# Shaping a nanobody against a CdiI immunity protein

The starting design is a 119-residue nanobody directed at a CdiI immunity protein domain-containing protein from Bacillales. Every structure and outcome here is computed, with nothing measured.

Target: MYNSYDYLEELEDFLGGTFHQDIGSPEQALNEFINEVSKECLLSTIKDCEKFLNSNLTKQEKESFIQNNAEVYFPAIELTPLQWLNKLVQQMKEAVKTK

Starting nanobody: QVQLQESGGGLVQAGGSLRLSCAASGTTISTDNMGWYRQAPGKQREWVAGITSSGTTSYADFVKGRFTISRDNAKNTVFLQMNSLKPEDTAVYYCNRIKGYTKSAEDPWGKGTQVTVSS

Predicted structure:
Amino acid sequence: MYNSYDYLEELEDFLGGTFHQDIGSPEQALNEFINEVSKECLLSTIKDCEKFLNSNLTKQEKESFIQNNAEVYFPAIELTPLQWLNKLVQQMKEAVKTK
Amino acid sequence: QVQLQESGGGLVQAGGSLRLSCAASGTTISTDNMGWYRQAPGKQREWVAGITSSGTTSYADFVKGRFTISRDNAKNTVFLQMNSLKPEDTAVYYCNRIKGYTKSAEDPWGKGTQVTVSS
């Protein structure tokens, strides 16, 4: 049974598990995730990301959540945490088309 | 080989200020992204602040506008101005080069500089 807060726990697991301190780059880490998981898992991850992005959390709350859960150094990739997560969703949506 | 030496720590009352310095030798750090980290007793070391080679800064949420990272490339030095200090800021503070696209540190850790904030 899915409720409105379970997606945050799933999103924490996605961000922390995929974008950890030992990755080579965020792009490489995302590609590895996409290749390793089922299409159903990828679709579920996209859904959780979109629910988060469309939530009524403030911009500051969303940015803090992303920064606290992903080990990405955002100035090095020249994106804000929100810009980055939106980019991830678009990349995953494109990838699901050919999975 | 880069050698990083932290200084400027000490004992300060809550609400007070300290300015930490990170002097680099053995190589020029002007093209590196630099960071400050801290470790309180019994806790894992955590990233505090970062500054890119171009001067873009970022901070951990707990900083809440109280700290400012800066660099002086002519002196091969990075600074952390710490204002409005709280007892929970008590830790050993370390500087390091930020490795790649993560908050991970690149070099072996130095001795750090102790910051102790009394209530």
């Amino acid at each position: 049974m899915y409720n409105s807060y379970d997606y945050l726990e799933e999103l924490e697991d996605f961000l922390g598990g995929t974008f950890h301190q030992d990755i080579g780059s965020p792009e490489q880490a995302l590609n590895e995730f996409i290749n390793e998981v089922s299409k159903e898992c990828l679709l579920s991850t996209i859904k959780d990301c979109e629910k988060f992005l469309n939530s009524n959390l403030t911009k500051q709350e969303k940015e803090s959540f992303i920064q606290n859960n992903a080990e990405v150094y955002f100035p090095a990739i020249e994106l804000t945490p929100l810009q980055w997560l939106n980019k991830l969703v678009q990349q995953m949506k494109e990838a699901v088309k050919t999975k | 080989q880069v050698q990083l030496q932290e200084s400027g720590g000490g004992l300060v009352q809550a609400g007070g200020s300290l300015r930490l310095s990170c002097a680099a030798s053995g190589t020029t750090i002007s093209t590196d992204n630099m960071g400050w980290y801290r470790q309180a007793p019994g806790k894992q070391r955590e990233w505090v602040a970062g500054i890119t080679s171009s001067g873009t800064t970022s901070y951990a949420d707990f900083v809440k506008g109280r700290f400012t990272i800066s660099r002086d490339n002519a002196k091969n030095t990075v600074f952390l101005q710490m204002n409005s200090l709280k007892p929970e800021d008590t830790a050993v503070y370390y500087c390091n080069r930020i490795k790649g696209y993560t908050k991970s540190a690149e070099d072996p850790w130095g001795k750090g500089t102790q910051v102790t904030v009394s209530s």

Numbering is sequential along each chain, not an antibody scheme. The nanobody gathers N33, W47, T52 and I98 around target Y73. In CDR3, Y101 and K103 form backbone-to-backbone hydrogen bonds with target Y73 and E71, respectively, while CDR2 Y59 and framework D61 reach the target helix bearing S64, Q67 and N68. Each candidate is compared with its parent, the best design so far.

## 1. N33Y+S104N

N33 in CDR1 rests against target Y73, and S104 in CDR3 hydrogen-bonds to the backbone of target Q21. Introducing N33Y+S104N sharply lowers predicted affinity, so the parent stays. No reliable binding arrangement emerges. Both side chains grow, which suggests crowding at either site.

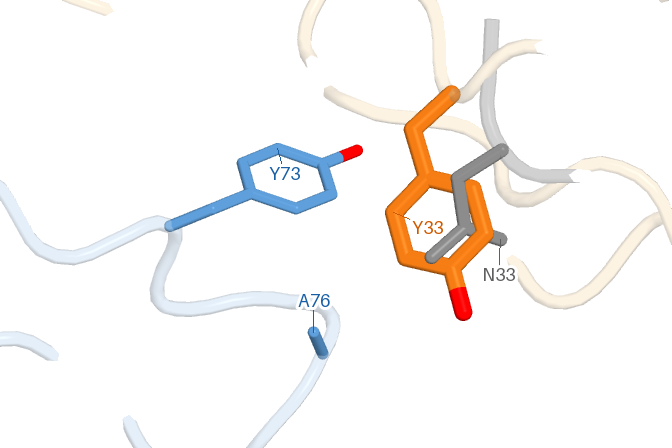
N33Y beside target Y73 and A76, with the old side chain gray, the new one orange and target residues blue. These views use one predicted model apiece and draw its polar contacts as dashes; the text goes by what most predictions agree on, which may be fewer bonds.

## 2. Y59K+Y101H

Y59 has a backbone hydrogen bond with target Q67, and Y101 lies across target S25, P26, A76 and I77. Applied together, the replacements are predicted to be highly detrimental and are dropped. The nanobody cannot be placed with confidence, leaving it unclear which tyrosine is missed.

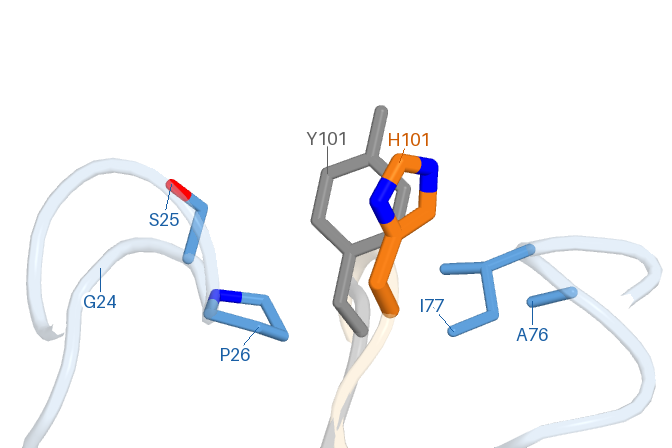
Y101H near target S25, P26, A76 and I77.

## 3. S104Y

Here the serine bonded to the backbone of target Q21 changes alone. This variant's modelled binding is much weaker than the parent's, and it is set aside. There are no dependable contacts to inspect, but the site plausibly lacks room for an aromatic ring.

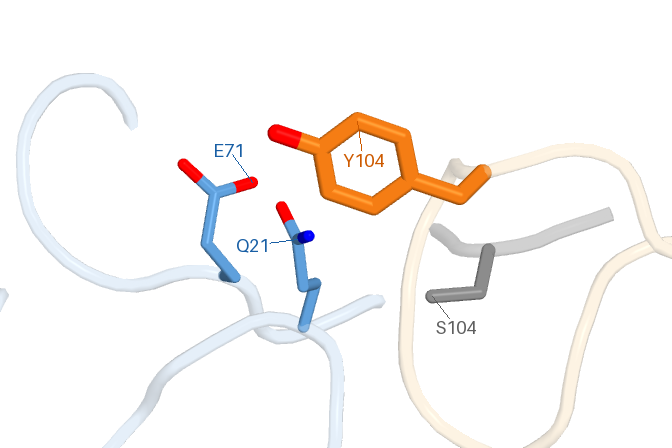
S104Y beside target Q21 and E71.

## 4. I51Y+Y101H

I51 in CDR2 and Y101 both have backbone hydrogen bonds with target Y73, and Y101 also covers the target's P26 and I77 patch. For this pair, the computed verdict is strongly unfavorable, and the parent stands. The docking is uncertain. Histidine is suspect, being shared with candidate 2, though neither candidate isolates it.

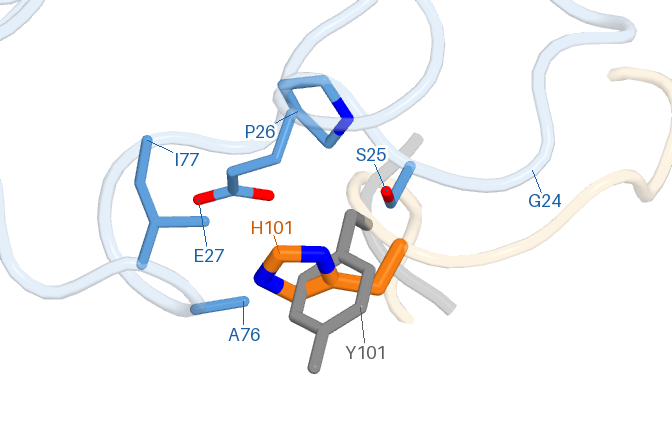
Y101H among target S25, P26, E27, A76 and I77.

## 5. T56L+K103S

T56 in CDR2 only grazes target Y73 and P75, whereas K103 bonds to the backbones of target Q67 and E71 and leans on Y73. T56L+K103S is expected to lower affinity greatly and is discarded. No convincing complex forms. Serine probably cannot match lysine's reach, although leucine may contribute.

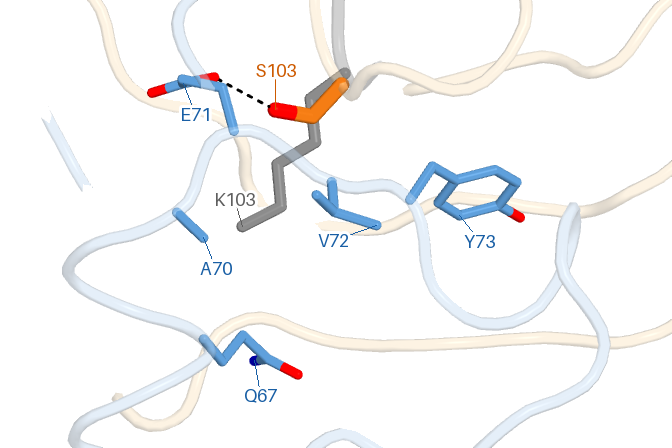
K103S facing target Q67, E71, V72 and Y73.

## 6. Y101E

Glutamate replaces the ring spanning target S25, P26, A76 and I77. The change helps predicted binding, and this candidate becomes the parent. E101 keeps the contacts with target P26 and I77 and the backbone bond to Y73, while binder K103 gains contact with target V72. The ring seems dispensable: glutamate's methylenes may supply enough packing while letting the loop settle differently.

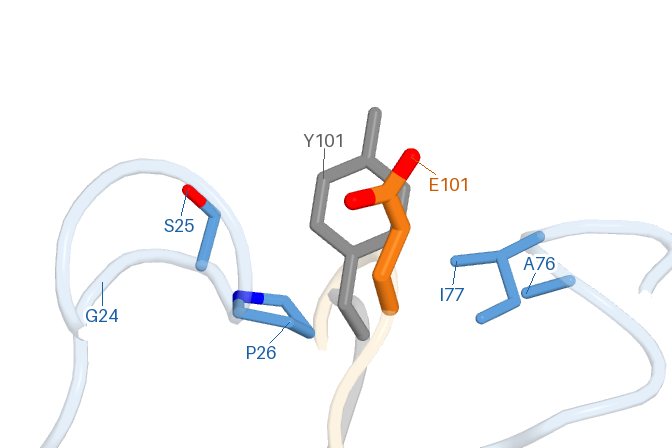
Y101E near target S25, P26, A76 and I77.

## 7. T102I+S104A

T102 in CDR3 sits against target I23, and S104 bonds to the backbone of target Q21. Introducing T102I+S104A raises predicted affinity, and both replacements carry forward. I102 touches target I23 and P26, while A104 merely brushes Q21. Better hydrophobic packing may outweigh the lost hydrogen bond, but the two effects cannot be separated.

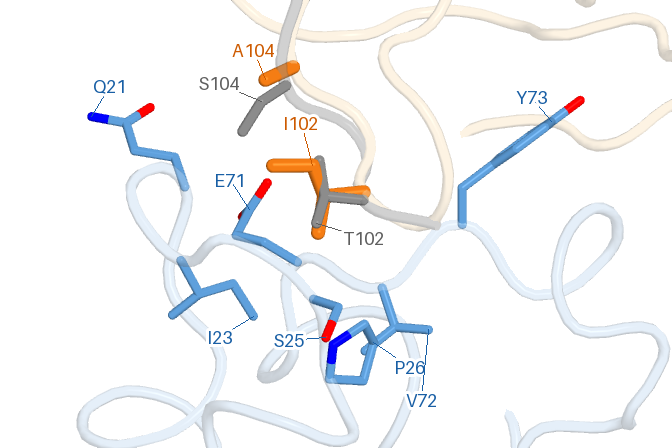
T102I+S104A with target Q21, I23, P26 and E71.

## 8. I98W

I98 in CDR3 is part of the cradle around target Y73. Tryptophan here is predicted to be severely detrimental, so isoleucine stays. The nanobody has no well-defined placement, and I suspect the rigid indole takes space that the target's tyrosine needs.

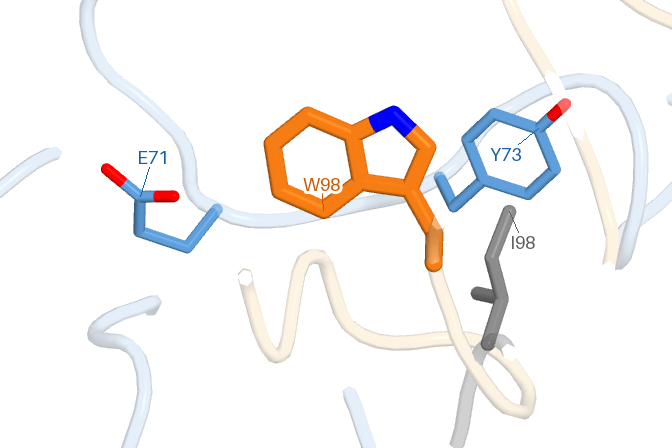
I98W beside target E71 and Y73.

## 9. N33D+T56D

N33 contacts target Y73, with T56 at the fringe of target Y73 and P75. The double aspartate variant is computed to bind far more weakly than the parent and is rejected. Its position is unresolved. Carboxylates may be costly to desolvate beside an aromatic ring, especially on an acidic target.

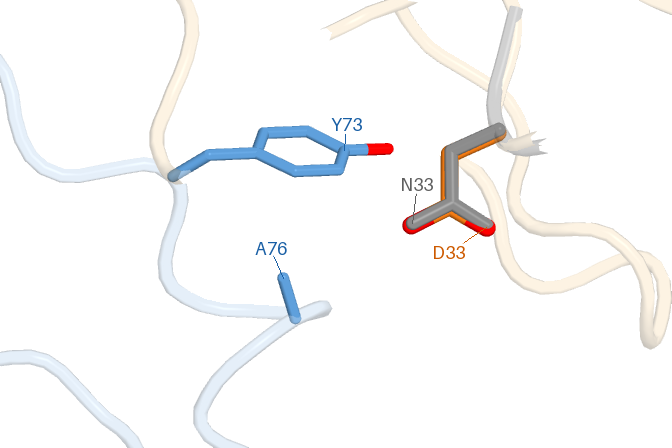
N33D laid onto the parent's pose, near target Y73 and A76.

## 10. Y59N+K103Y

Both old residues hydrogen-bond with target Q67, and K103 also lies along target E71, V72 and Y73. The predicted verdict is strongly unfavorable, and neither replacement is kept. N59 has no lasting contact. Y103 retains the packing and bonds to target Q67 and the V72 backbone, and binder T52 gains target P75, but the backbone pairing with E71 disappears. The new contacts apparently fail to repay the losses.

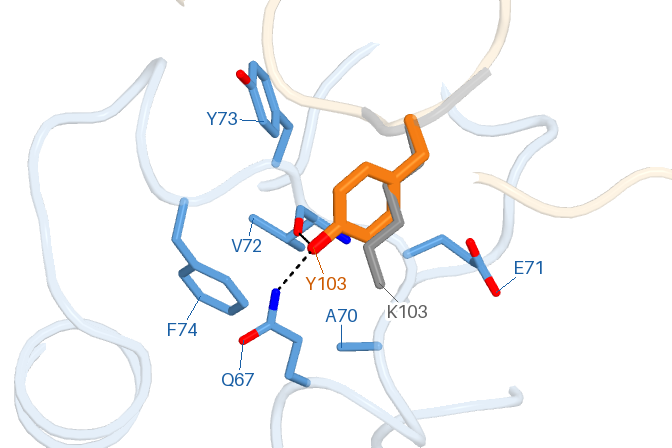
K103Y alongside target Q67, E71, V72 and Y73.

## 11. S58W+K103R

S58 in CDR2 meets target P75, while K103 links target Q67 to the loop around E71. S58W+K103R is expected to cut affinity steeply, leaving the parent in place. No trustworthy complex emerges. Arginine preserves the charge, so its broader shape or tryptophan's bulk is the likelier trouble.

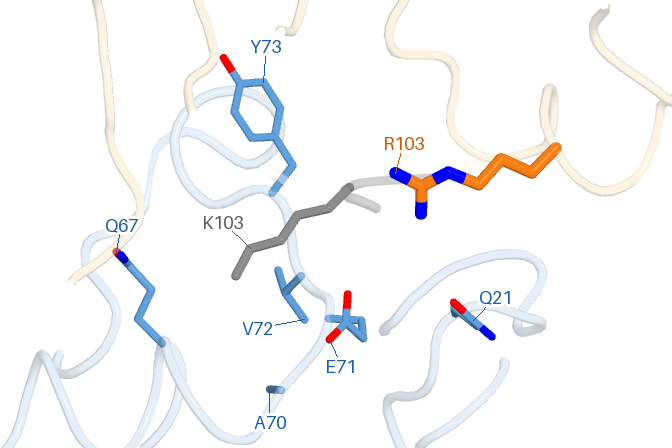
K103R laid onto the parent's pose, by target Q67, E71, V72 and Y73.

## 12. T52Q

T52 in CDR2 flanks target Y73. The T52Q change badly hurts modelled binding and is dropped. With the docking uncertain, I can only infer that compact, branched threonine fits beside the ring better than long, flexible glutamine.

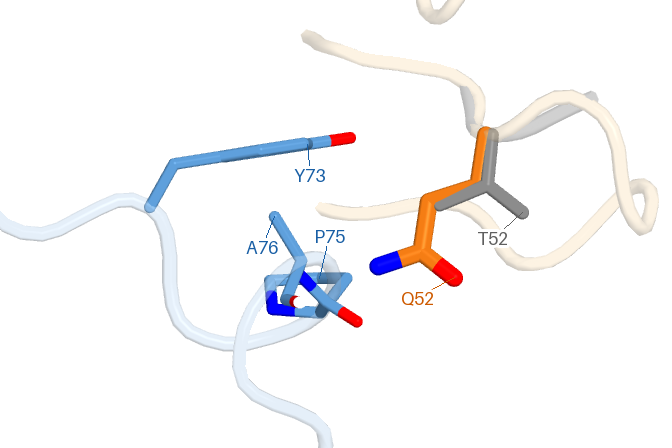
T52Q laid onto the parent's pose, near target Y73, P75 and A76.

## 13. A105G+D107G

Neither of these CDR3 residues has a persistent target contact. Introducing both glycines raises predicted affinity, giving a new parent. They make no lasting contact either, so direct interactions do not explain the gain. Extra backbone freedom, or less negative charge near an acidic target, might contribute.

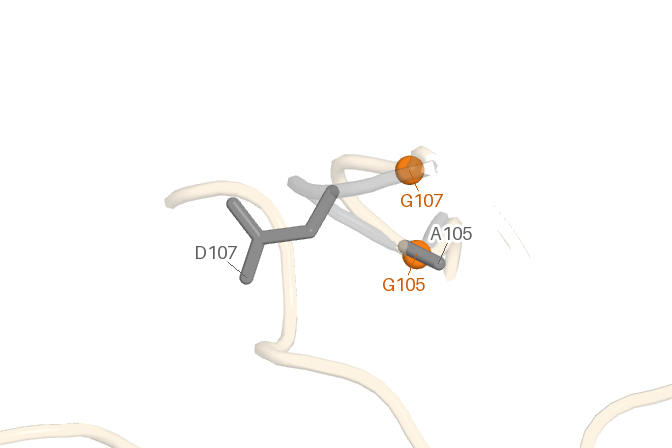
A105G+D107G, with no target residue close enough to draw.

## 14. I98M

Methionine replaces the branched side chain resting on target Y73. It is predicted to be detrimental and is not kept. M98 still meets Y73, and binder G50, T52 and I102 gain contacts with target Y73, P75 and Q21, respectively, but binder N33 loses Y73. The cradle seems to rearrange into a poorer fit, though the penalty is milder than with tryptophan.

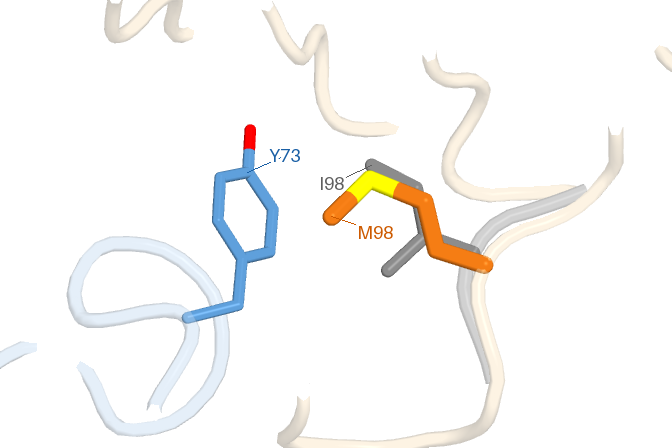
I98M against target Y73.

## 15. T31S+S54G

T31 in CDR1 and S54 in CDR2 do not regularly touch the target. This variant's predicted binding is about on par with the parent's, and the parent is retained. The new residues also stay clear, which probably explains the tolerance.

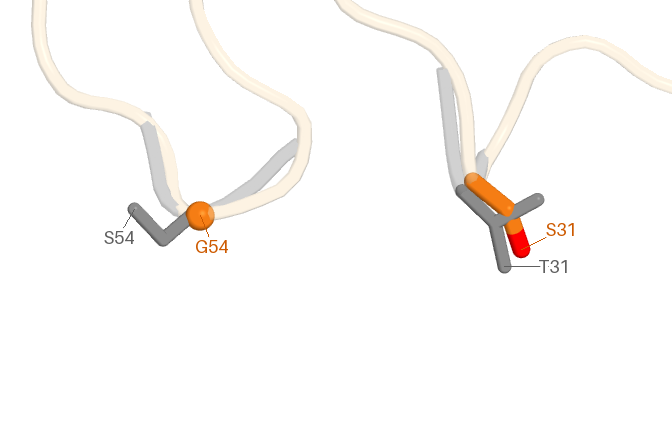
T31S+S54G, with no target residue within drawing distance.

## 16. E101Y+I102T

E101 contacts target P26, I77 and Y73, and I102 meets target I23; both now revert to their starting identities. The computed verdict is strongly unfavorable, so the reversion is discarded. Y101 regains target S25 and A76, and T102 touches target Q21 and I23. Wider contact need not mean better fit, and the result agrees with candidates 6 and 7 without apportioning the loss.

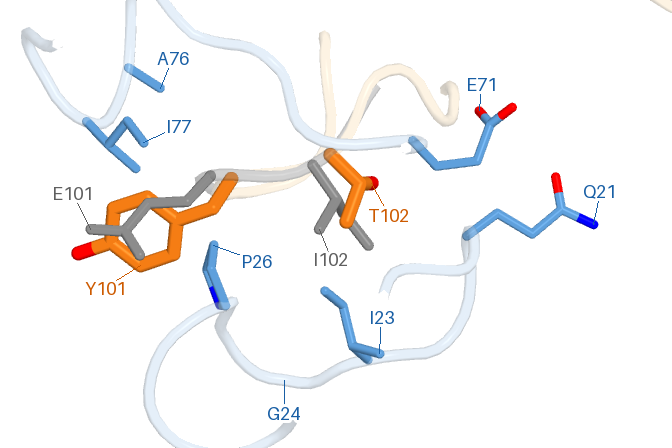
E101Y+I102T among target Q21, I23, P26, A76 and I77.

## 17. Y59Q+A104L

Y59 holds its backbone hydrogen bond with target Q67, and A104 skims target Q21. Y59Q+A104L is expected to lower affinity substantially, and the parent stays. Q59 keeps the bond and L104 still only skims Q21, so the contacts leave the loss unexplained.

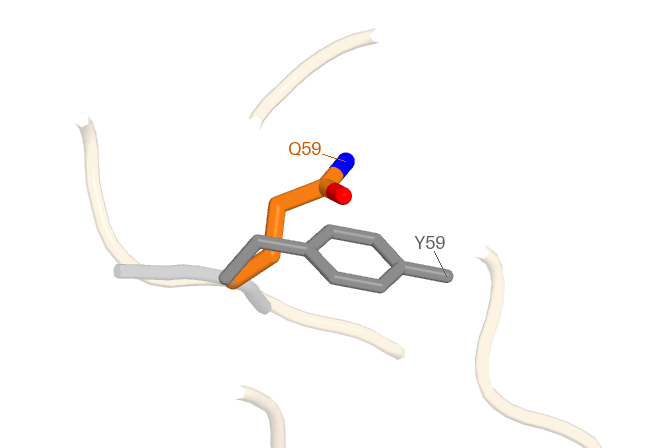
Y59Q, with no target residue near enough to show.

## 18. I102D+K103R

I102 lies against target I23, and K103 engages target Q67, E71, V72 and Y73. The change severely hurts predicted binding and is rejected. No reliable placement is found. Aspartate is a poor chemical partner for I23, although arginine, also present in candidate 11, may share responsibility.

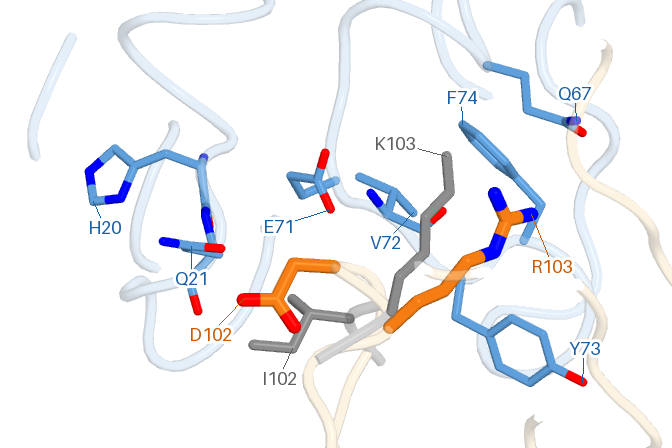
I102D+K103R laid onto the parent's pose, near target Q21, Q67, E71 and Y73.

## 19. T31S

T31, which has no stable target contact, now changes alone. Introducing T31S keeps predicted affinity about the same, and the parent is retained. Serine likewise stays off the target, so the missing methyl group seems unimportant.

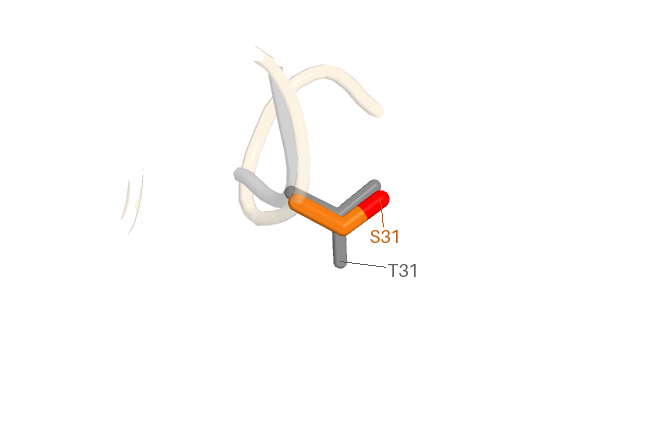
T31S, with no target residue close enough to draw.

## The resulting design and what the target favors

The best design is candidate 13, carrying Y101E+T102I+S104A+A105G+D107G. Its predicted binding is far better than the starting design's, and its interface is modelled with confidence.

Final nanobody: QVQLQESGGGLVQAGGSLRLSCAASGTTISTDNMGWYRQAPGKQREWVAGITSSGTTSYADFVKGRFTISRDNAKNTVFLQMNSLKPEDTAVYYCNRIKGEIKAGEGPWGKGTQVTVSS

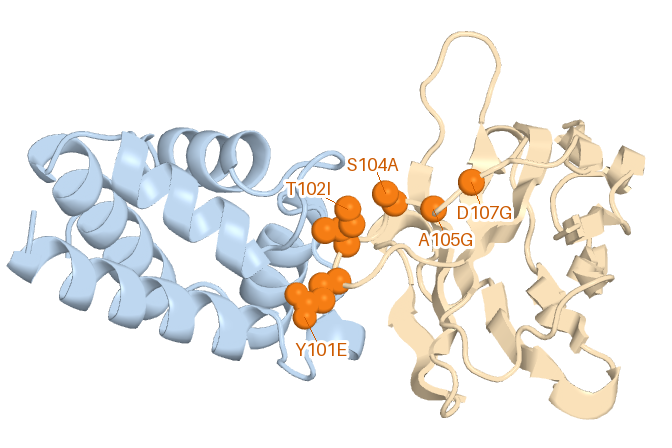
The final complex, with the target pale blue, the binder pale orange and side chains that differ from the start as orange spheres.

The predictions favor a close-fitting cradle for target Y73, built from binder N33, W47, T52 and I98, with a backbone hydrogen bond from I51. Compact, branched side chains suit positions 52 and 98, where longer ones fare worse. Around this center, binder S58 meets target P75, while Y59 and D61 hydrogen-bond with target Q67 and S64, respectively.

In CDR3, they favor keeping the backbone pairing of binder 101 and 103 with target Y73 and E71. Glutamate is preferred to tyrosine at 101. Hydrophobic isoleucine at 102 against target I23, small alanine at 104 and glycines at 105 and 107 also belong to the preferred loop, though they arrive in pairs. Binder Y59 and K103 are best retained: every candidate replacing either fares much worse, albeit always with a second change.

The predictions argue against bulk at binder 98 and 104 and, less certainly, against aspartate beside target Y73 or I23. Trimming binder 31 and 54, away from the interface, makes little predicted difference.